# A nanobody against a halobacterial output domain

Our starting design was a 116-residue nanobody, modelled against helices and loops of a halobacterial output domain-containing protein from Halalkalicoccus. Every structure and every change in binding here was computed, not measured.

The target: MNANSPPDLIHRVEYDDREDLAFTVIDAVARASGLPHAEIGPLNDVLDPEALCDLFGPRADGQRRTGGTVSFGFEGYQVTIDAVEREVLVYG

The starting nanobody: QLQLVESGGGLVQAGGSLRLSCTASGSIAYAGWFRQGPGKEREFVAYINARSGSTYYADSVKGRFTISRDNAKNTLYLQMNSLKSEDTAVYYCAASRSRYSAYYVWGKGTRVTVSS

Modelled complex:
């Protein structure tokens, strides 16, 4: 028996440099939860949304890129940002 | 206290275009458009971070609607092209007093009716 079954992927969305990544997280969680966007709590309680955007966004000089993955709890979900695939993933 | 006033709604034929405006009584930082169609819950349409200019759109309007802002006038716009009957709704402007917060200040709404 596998007592540590992986959490279910509830919602996945691709992101690009023209879209606000912090709001992409808000939207992904709204879709996963079925709650209206206006009722999703402030991301600021979990992390700095501007720092998130800076970490995964393009730099002005275009030279420094960060690959990788960041995961955090938000609204009772596990949210993962995958810089390689450029996706926001919400797990139940 | 911040106040928001929408304008620009009206009756338009399917395939047509309309531009909505939202004028704020003061500076706004994070703002968006929402809409409520007949017999439906209010739904997200478009978002803009007024500081960075970055945006986000609901899937149903991507490629047809454009949100923009004029900082000097404390005004948001929603350019709506290729309108469909399902875009019929009361459109509301909303602004957040804190970054990505659930605390929105709402306008009274402006009605858009799209006829075939």
């Amino acid at each position: 028996m596998n007592a540590n079954s992986p959490p279910d992927l509830i919602h996945r969305v691709e992101y690009d440099d023209r879209e606000d990544l912090a709001f992409t997280v808000i939207d992904a969680v709204a879709r996963a939860s079925g709650l209206p966007h206006a009722e999703i709590g402030p991301l600021n309680d979990v992390l700095d949304p501007e720092a998130l955007c800076d970490l995964f966004g393009p730099r002005a000089d275009g030279q420094r890129r960060t690959g990788g993955t960041v995961s955090f709890g938000f609204e009772g979900y596990q949210v993962t940002i995958d810089a390689v695939e450029r996706e926001v993933l919400v797990y139940g | 206290q911040l106040q928001l006033v929408e304008s620009g709604g009206g009756l338009v034929q399917a395939g047509g275009s309309l531009r909505l405006s939202c004028t704020a009584s003061g500076s706004i930082a994070y703002a968006g458009w929402f809409r409520q169609g007949p017999g439906k819950e209010r739904e997200f349409v478009a978002y803009i971070n007024a500081r960075s200019g970055s945006t986000y759109y609901a899937d149903s309007v991507k490629g047809r609607f454009t949100i923009s802002r004029d900082n000097a006038k404390n005004t948001l716009y929603l350019q709506m092209n290729s309108l469909k009957s399902e875009d019929t709704a009361v459109y509301y402007c909303a602004a957040s007093r804190s970054r990505y917060s659930a605390y929105y200040v709402w306008g009274k709404g402006t009605r858009v009716t799209v006829s075939s």

Numbering runs sequentially along each chain, not by an antibody scheme. The binder's F44, Y47, Y56 and Y100 gathered around target F23, while its S54, T55 and Y100 hydrogen-bonded to target D20. Salt bridges joined binder D59 to target R31, binder K62 to target E19, and binder R51 and R99 to target E50.

## Round 1: Y56T

Y56T was predicted to weaken binding greatly. The tyrosine had lain against target E19, F23, T24 and D27, hydrogen-bonding to D27. Threonine is probably too short to span that patch, though the variant could not be placed reliably. The starting design stayed.

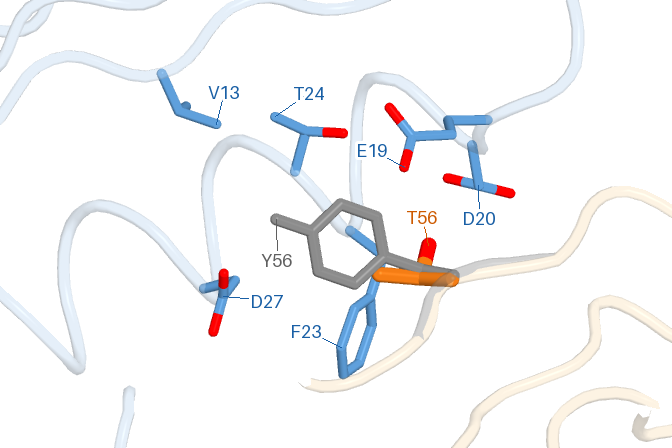
Y56T laid onto the earlier pose, with the old side chain gray, the new one orange, and target residues including F23 and D27 blue. Dashes in these pictures mark polar contacts in a single prediction; the description keeps to bonds found in a majority of the models.

## Round 2: Y100R

With Y100R, computed binding went down sharply. Tyrosine had hydrogen-bonded to target D20 and touched A22, F23 and P49. No dependable pose emerged for the discarded variant, but those nonpolar neighbours may suit a charge poorly.

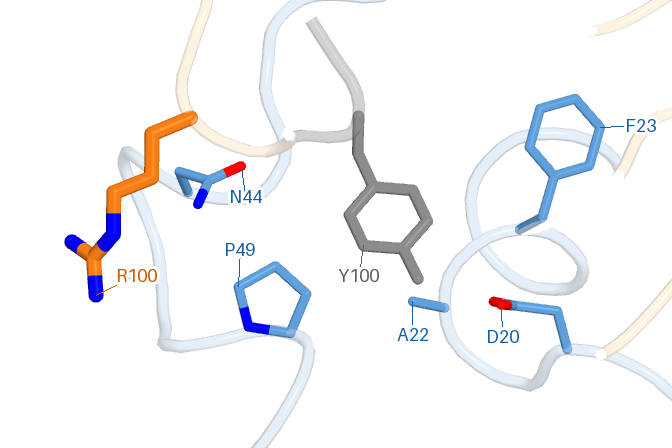
Y100R laid onto the earlier pose, near target D20, F23 and P49.

## Round 3: S54T and S101D

Together, S54T and S101D were expected to hurt. Binder S54 had hydrogen-bonded to target D20, while binder S101 only grazed target P42. The pair was dropped, and with its placement uncertain, neither mutation can be singled out.

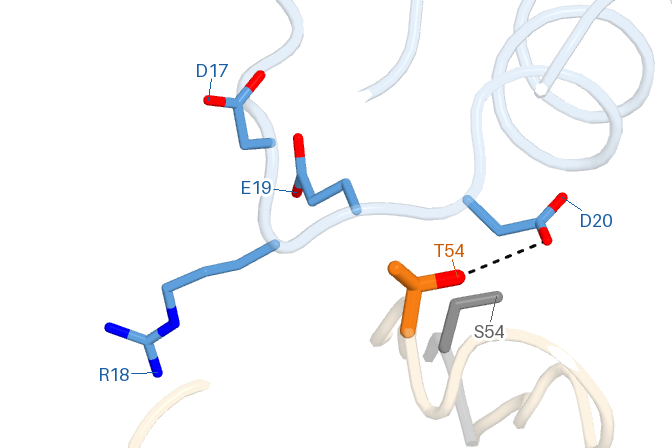
S54T beside target D17 through D20.

## Round 4: S54Y and Y100L

A variant carrying S54Y and Y100L was predicted to bind far worse. It replaced two side chains that had hydrogen-bonded to target D20, a plausible cost, although there was no trustworthy pose to inspect. The starting design still stood.

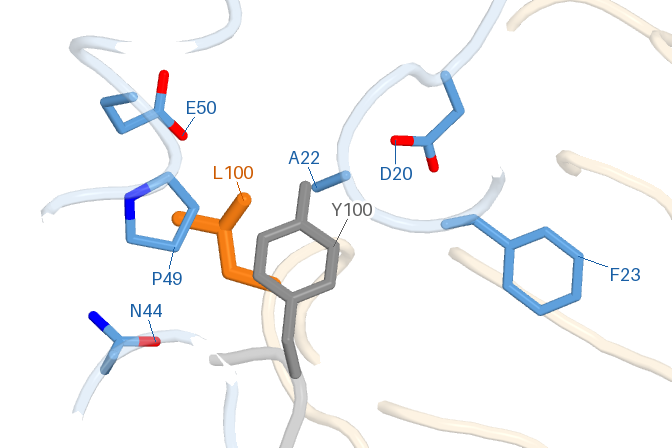
Y100L near target D20, F23 and P49.

## Round 5: R99S

R99S was predicted to strengthen binding. Arginine's salt bridge to target E50 disappeared, and serine merely brushed target N44, P49 and E50. However, binder N49 gained a hydrogen bond to that glutamate, so removing the long side chain may have let its neighbours settle better. This became the best design so far.

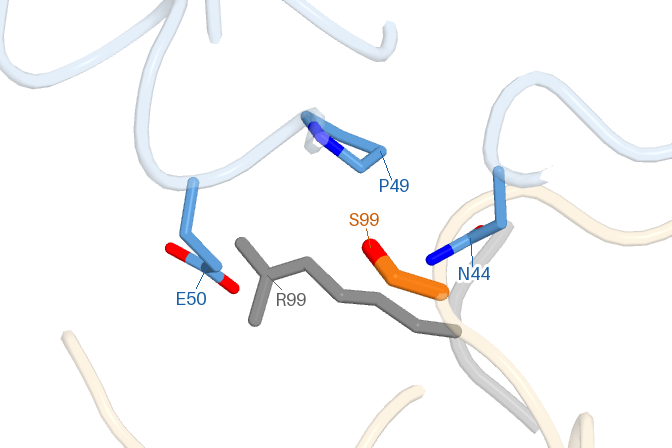
R99S near target N44, P49 and E50.

## Round 6: S98R

S98R left computed binding about the same. Serine had hardly reached target N44, whereas arginine met target P42 and formed a salt bridge with D45. Exposed charge pairs often barely repay the cost of shedding water, which may apply here. The mutation was not kept.

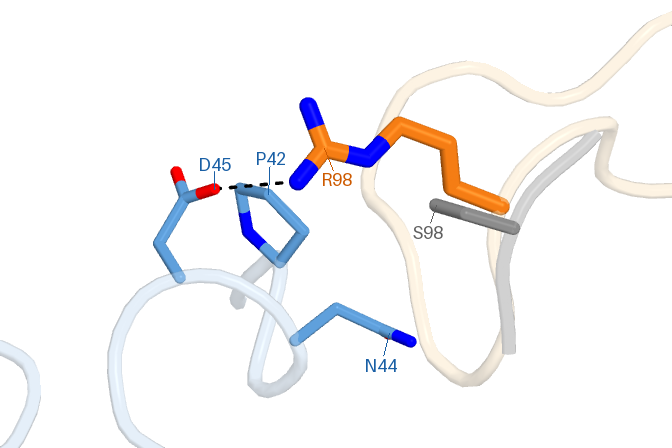
S98R near target P42, N44 and D45.

## Round 7: Y103M

Y103M was computed to be roughly neutral and was set aside. Tyrosine had skimmed target P42, and methionine found no lasting partner. Binder F34 also lost contact with target A38, apparently at little cost.

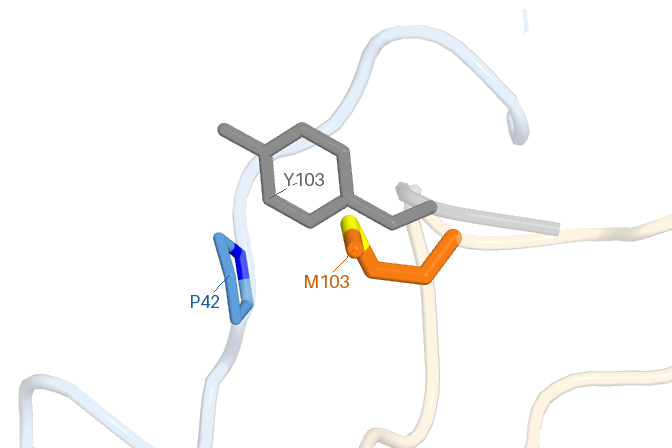
Y103M beside target P42.

## Round 8: S98T and Y100D

Combining S98T with Y100D was computed to be unfavorable. Threonine made no steady contact. Aspartate hydrogen-bonded to the backbone of target L43 and N44 but gave up tyrosine's contacts with D20, A22, F23, I26 and P49. Binder N49 gained a hydrogen bond to target D20, while binder R51 lost its salt bridge to target E50. The losses perhaps outweighed the gains, and neither mutation was kept.

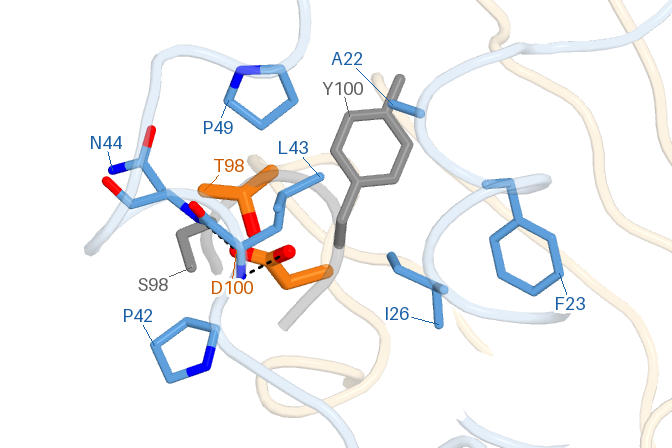
Y100D and S98T near target F23, L43 and N44.

## Round 9: Y56I and S98R

Y56I with S98R was expected to hurt badly, and was dropped. The variant had no reliable pose. Since S98R alone had been neutral, suspicion falls on losing the tyrosine that covered target F23 and hydrogen-bonded to D27.

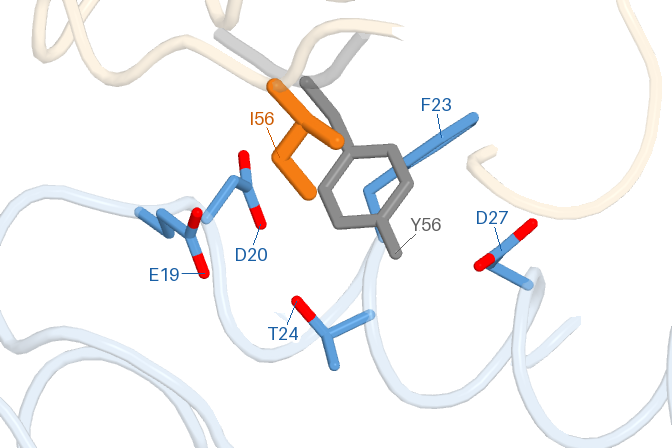
Y56I near target F23, T24 and D27.

## Round 10: A102G

Computed binding went up with A102G. Alanine had rested on target E39; glycine instead made a backbone-to-backbone hydrogen bond with target I40. Binder S98 gained a backbone hydrogen bond to target N44, and binder S101 reached target I26 and the backbone of G41. Glycine's flexibility probably let the loop fit more closely, and it was carried forward with R99S.

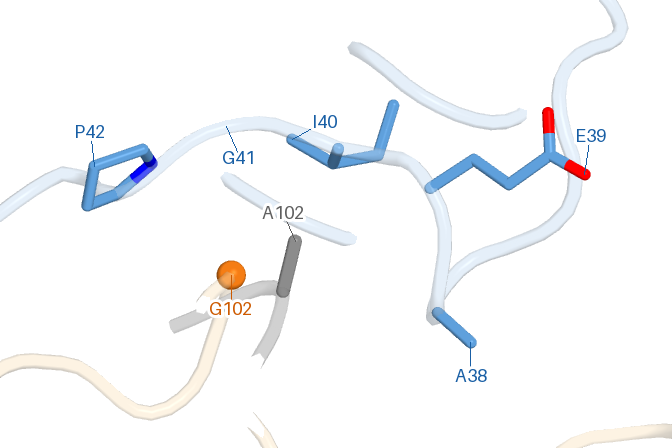
A102G beside target E39, I40 and G41.

## Round 11: Y100V and S101T

Y100V and S101T together were expected to help. Tyrosine had been touching target F23 and I26; valine touched F23 and P49, and its backbone hydrogen-bonded to target N44. Threonine kept serine's contacts with target I26 and G41 but traded a hydrogen bond to the L43 backbone for one to I40. Binder R51 also settled against target E50. Both mutations entered the best design so far, though this round could not divide the credit.

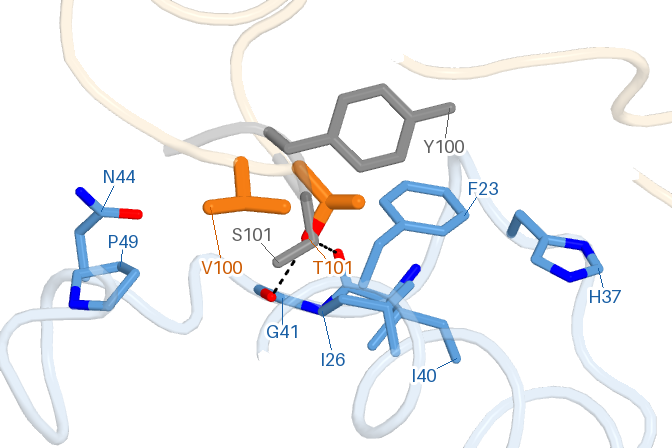
S101T and Y100V near target F23, I26, I40 and P49.

## Round 12: V100Y

The reversion V100Y was predicted to bind much worse. Tyrosine hydrogen-bonded to target D20 and touched more residues than valine, yet binder R51 and S99 lost their packing against target E50 and N44, respectively. In this remodelled loop, the ring may have displaced its neighbours. Valine stayed.

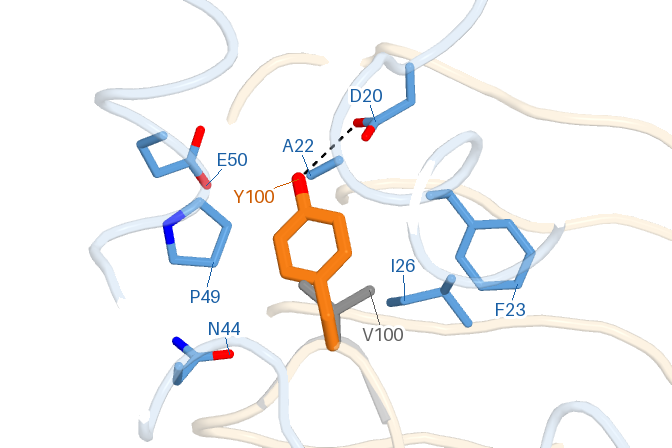
V100Y near target D20, F23, N44 and E50.

## Round 13: S96N

S96N was predicted to weaken binding and was discarded. Neither serine nor asparagine made steady contact with the target, so the contacts do not explain this result.

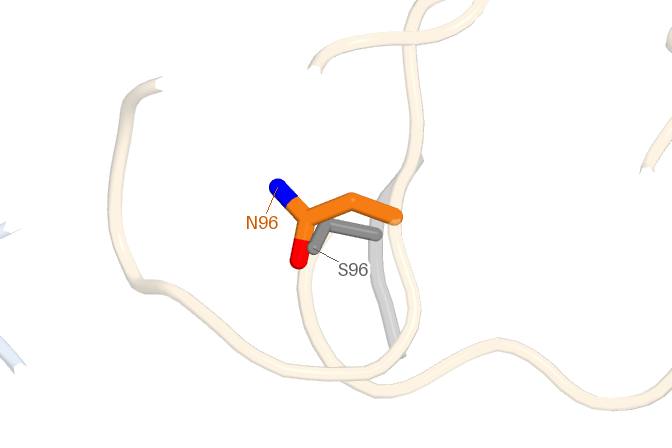
S96N, with no target residue close enough to draw.

## Round 14: S54R and S99P

With S54R and S99P, computed binding went down steeply. Arginine lost serine's hydrogen bond to target D20, reaching the D17 backbone instead, and proline loosened the contact with target N44. Binder N49 and T55 gained hydrogen bonds, but binder R51 lost its salt bridge to target E50, and binder S98 its bond to target N44. Either arginine's bulk or proline's rigidity could be responsible; neither was kept.

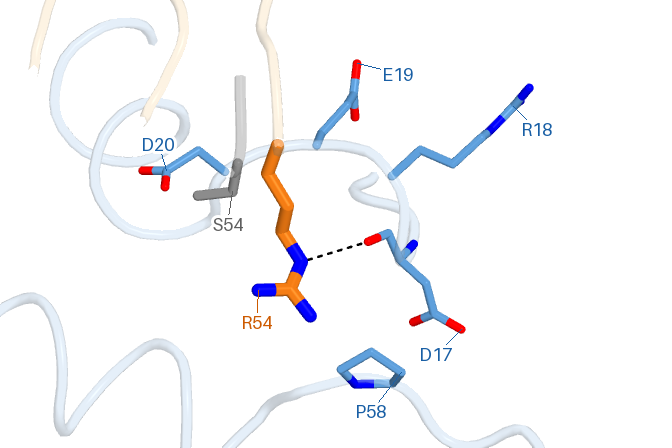
S54R beside target D17 through D20.

## Round 15: T101S

The reversion T101S made little difference to predicted binding. Serine still touched target I26 and hydrogen-bonded to target backbone, at G41 and L43 rather than I40 and G41. Alongside round 12, this suggests valine supplied most of round 11's gain. Threonine remained.

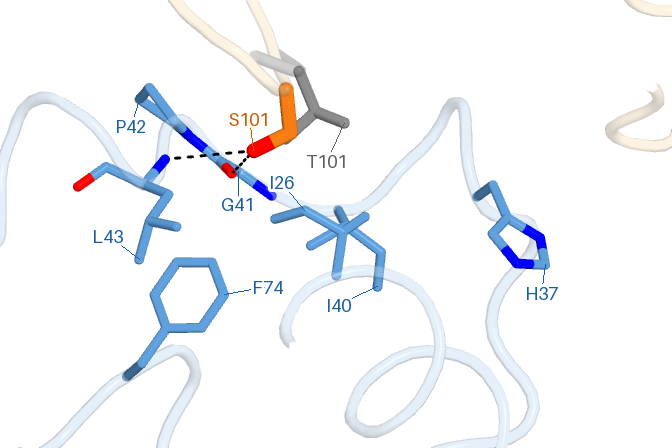
T101S near target I26, I40, G41 and L43.

## Round 16: Y56M

Y56M was computed to be strongly unfavorable and was dropped. Methionine still lay against target F23, T24 and D27 but lost the E19 contact and the D27 hydrogen bond, while binder R51 lost its packing on target E50. Nonpolar bulk alone seemed unable to replace a ring tipped with a hydroxyl.

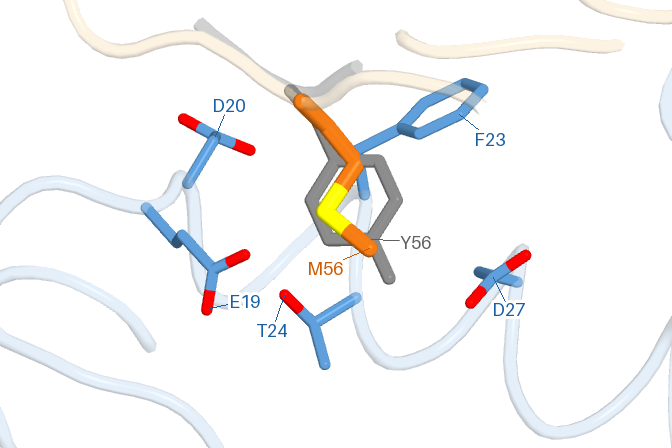
Y56M near target E19, F23, T24 and D27.

## What this target wants

The best design overall came from round 11. It carried R99S, Y100V, S101T and A102G, and was predicted to bind far better than the start.

Its sequence: QLQLVESGGGLVQAGGSLRLSCTASGSIAYAGWFRQGPGKEREFVAYINARSGSTYYADSVKGRFTISRDNAKNTLYLQMNSLKSEDTAVYYCAASRSSVTGYYVWGKGTRVTVSS

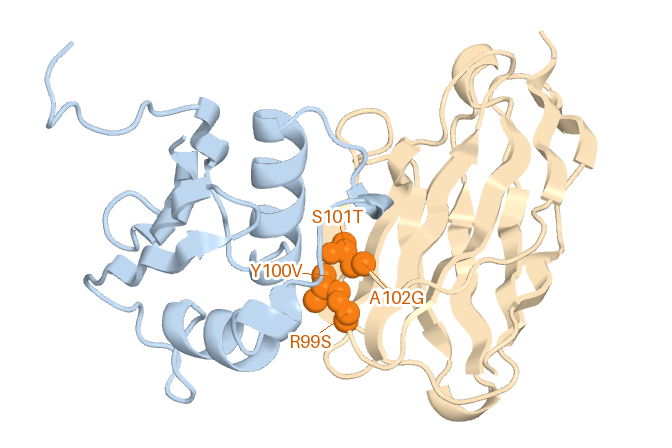
The final complex, with the target pale blue, the binder pale orange, and side chains that differ from the start as orange spheres.

The predictions favor tyrosine at binder position 56, covering target F23 and hydrogen-bonding to D27. They also favor keeping binder S54 beside target D20, although it was only ever changed alongside another residue. Binder R51's hold on target E50 was weakened in several poorer variants and looks worth preserving.

In the binder's long loop, the predictions favor compact side chains: serine at 99, valine at 100, threonine or serine at 101, and glycine at 102. Together these meet target F23, I26 and P49 and allow backbone hydrogen bonds along the target's I40 to N44 stretch.

They argue against replacing the binder's ring at 56, putting a charge at 100, restoring tyrosine there in the finished loop, or placing asparagine at 96. An extra salt bridge or a larger footprint did not by itself improve computed binding; the fit of the whole loop appeared to matter more.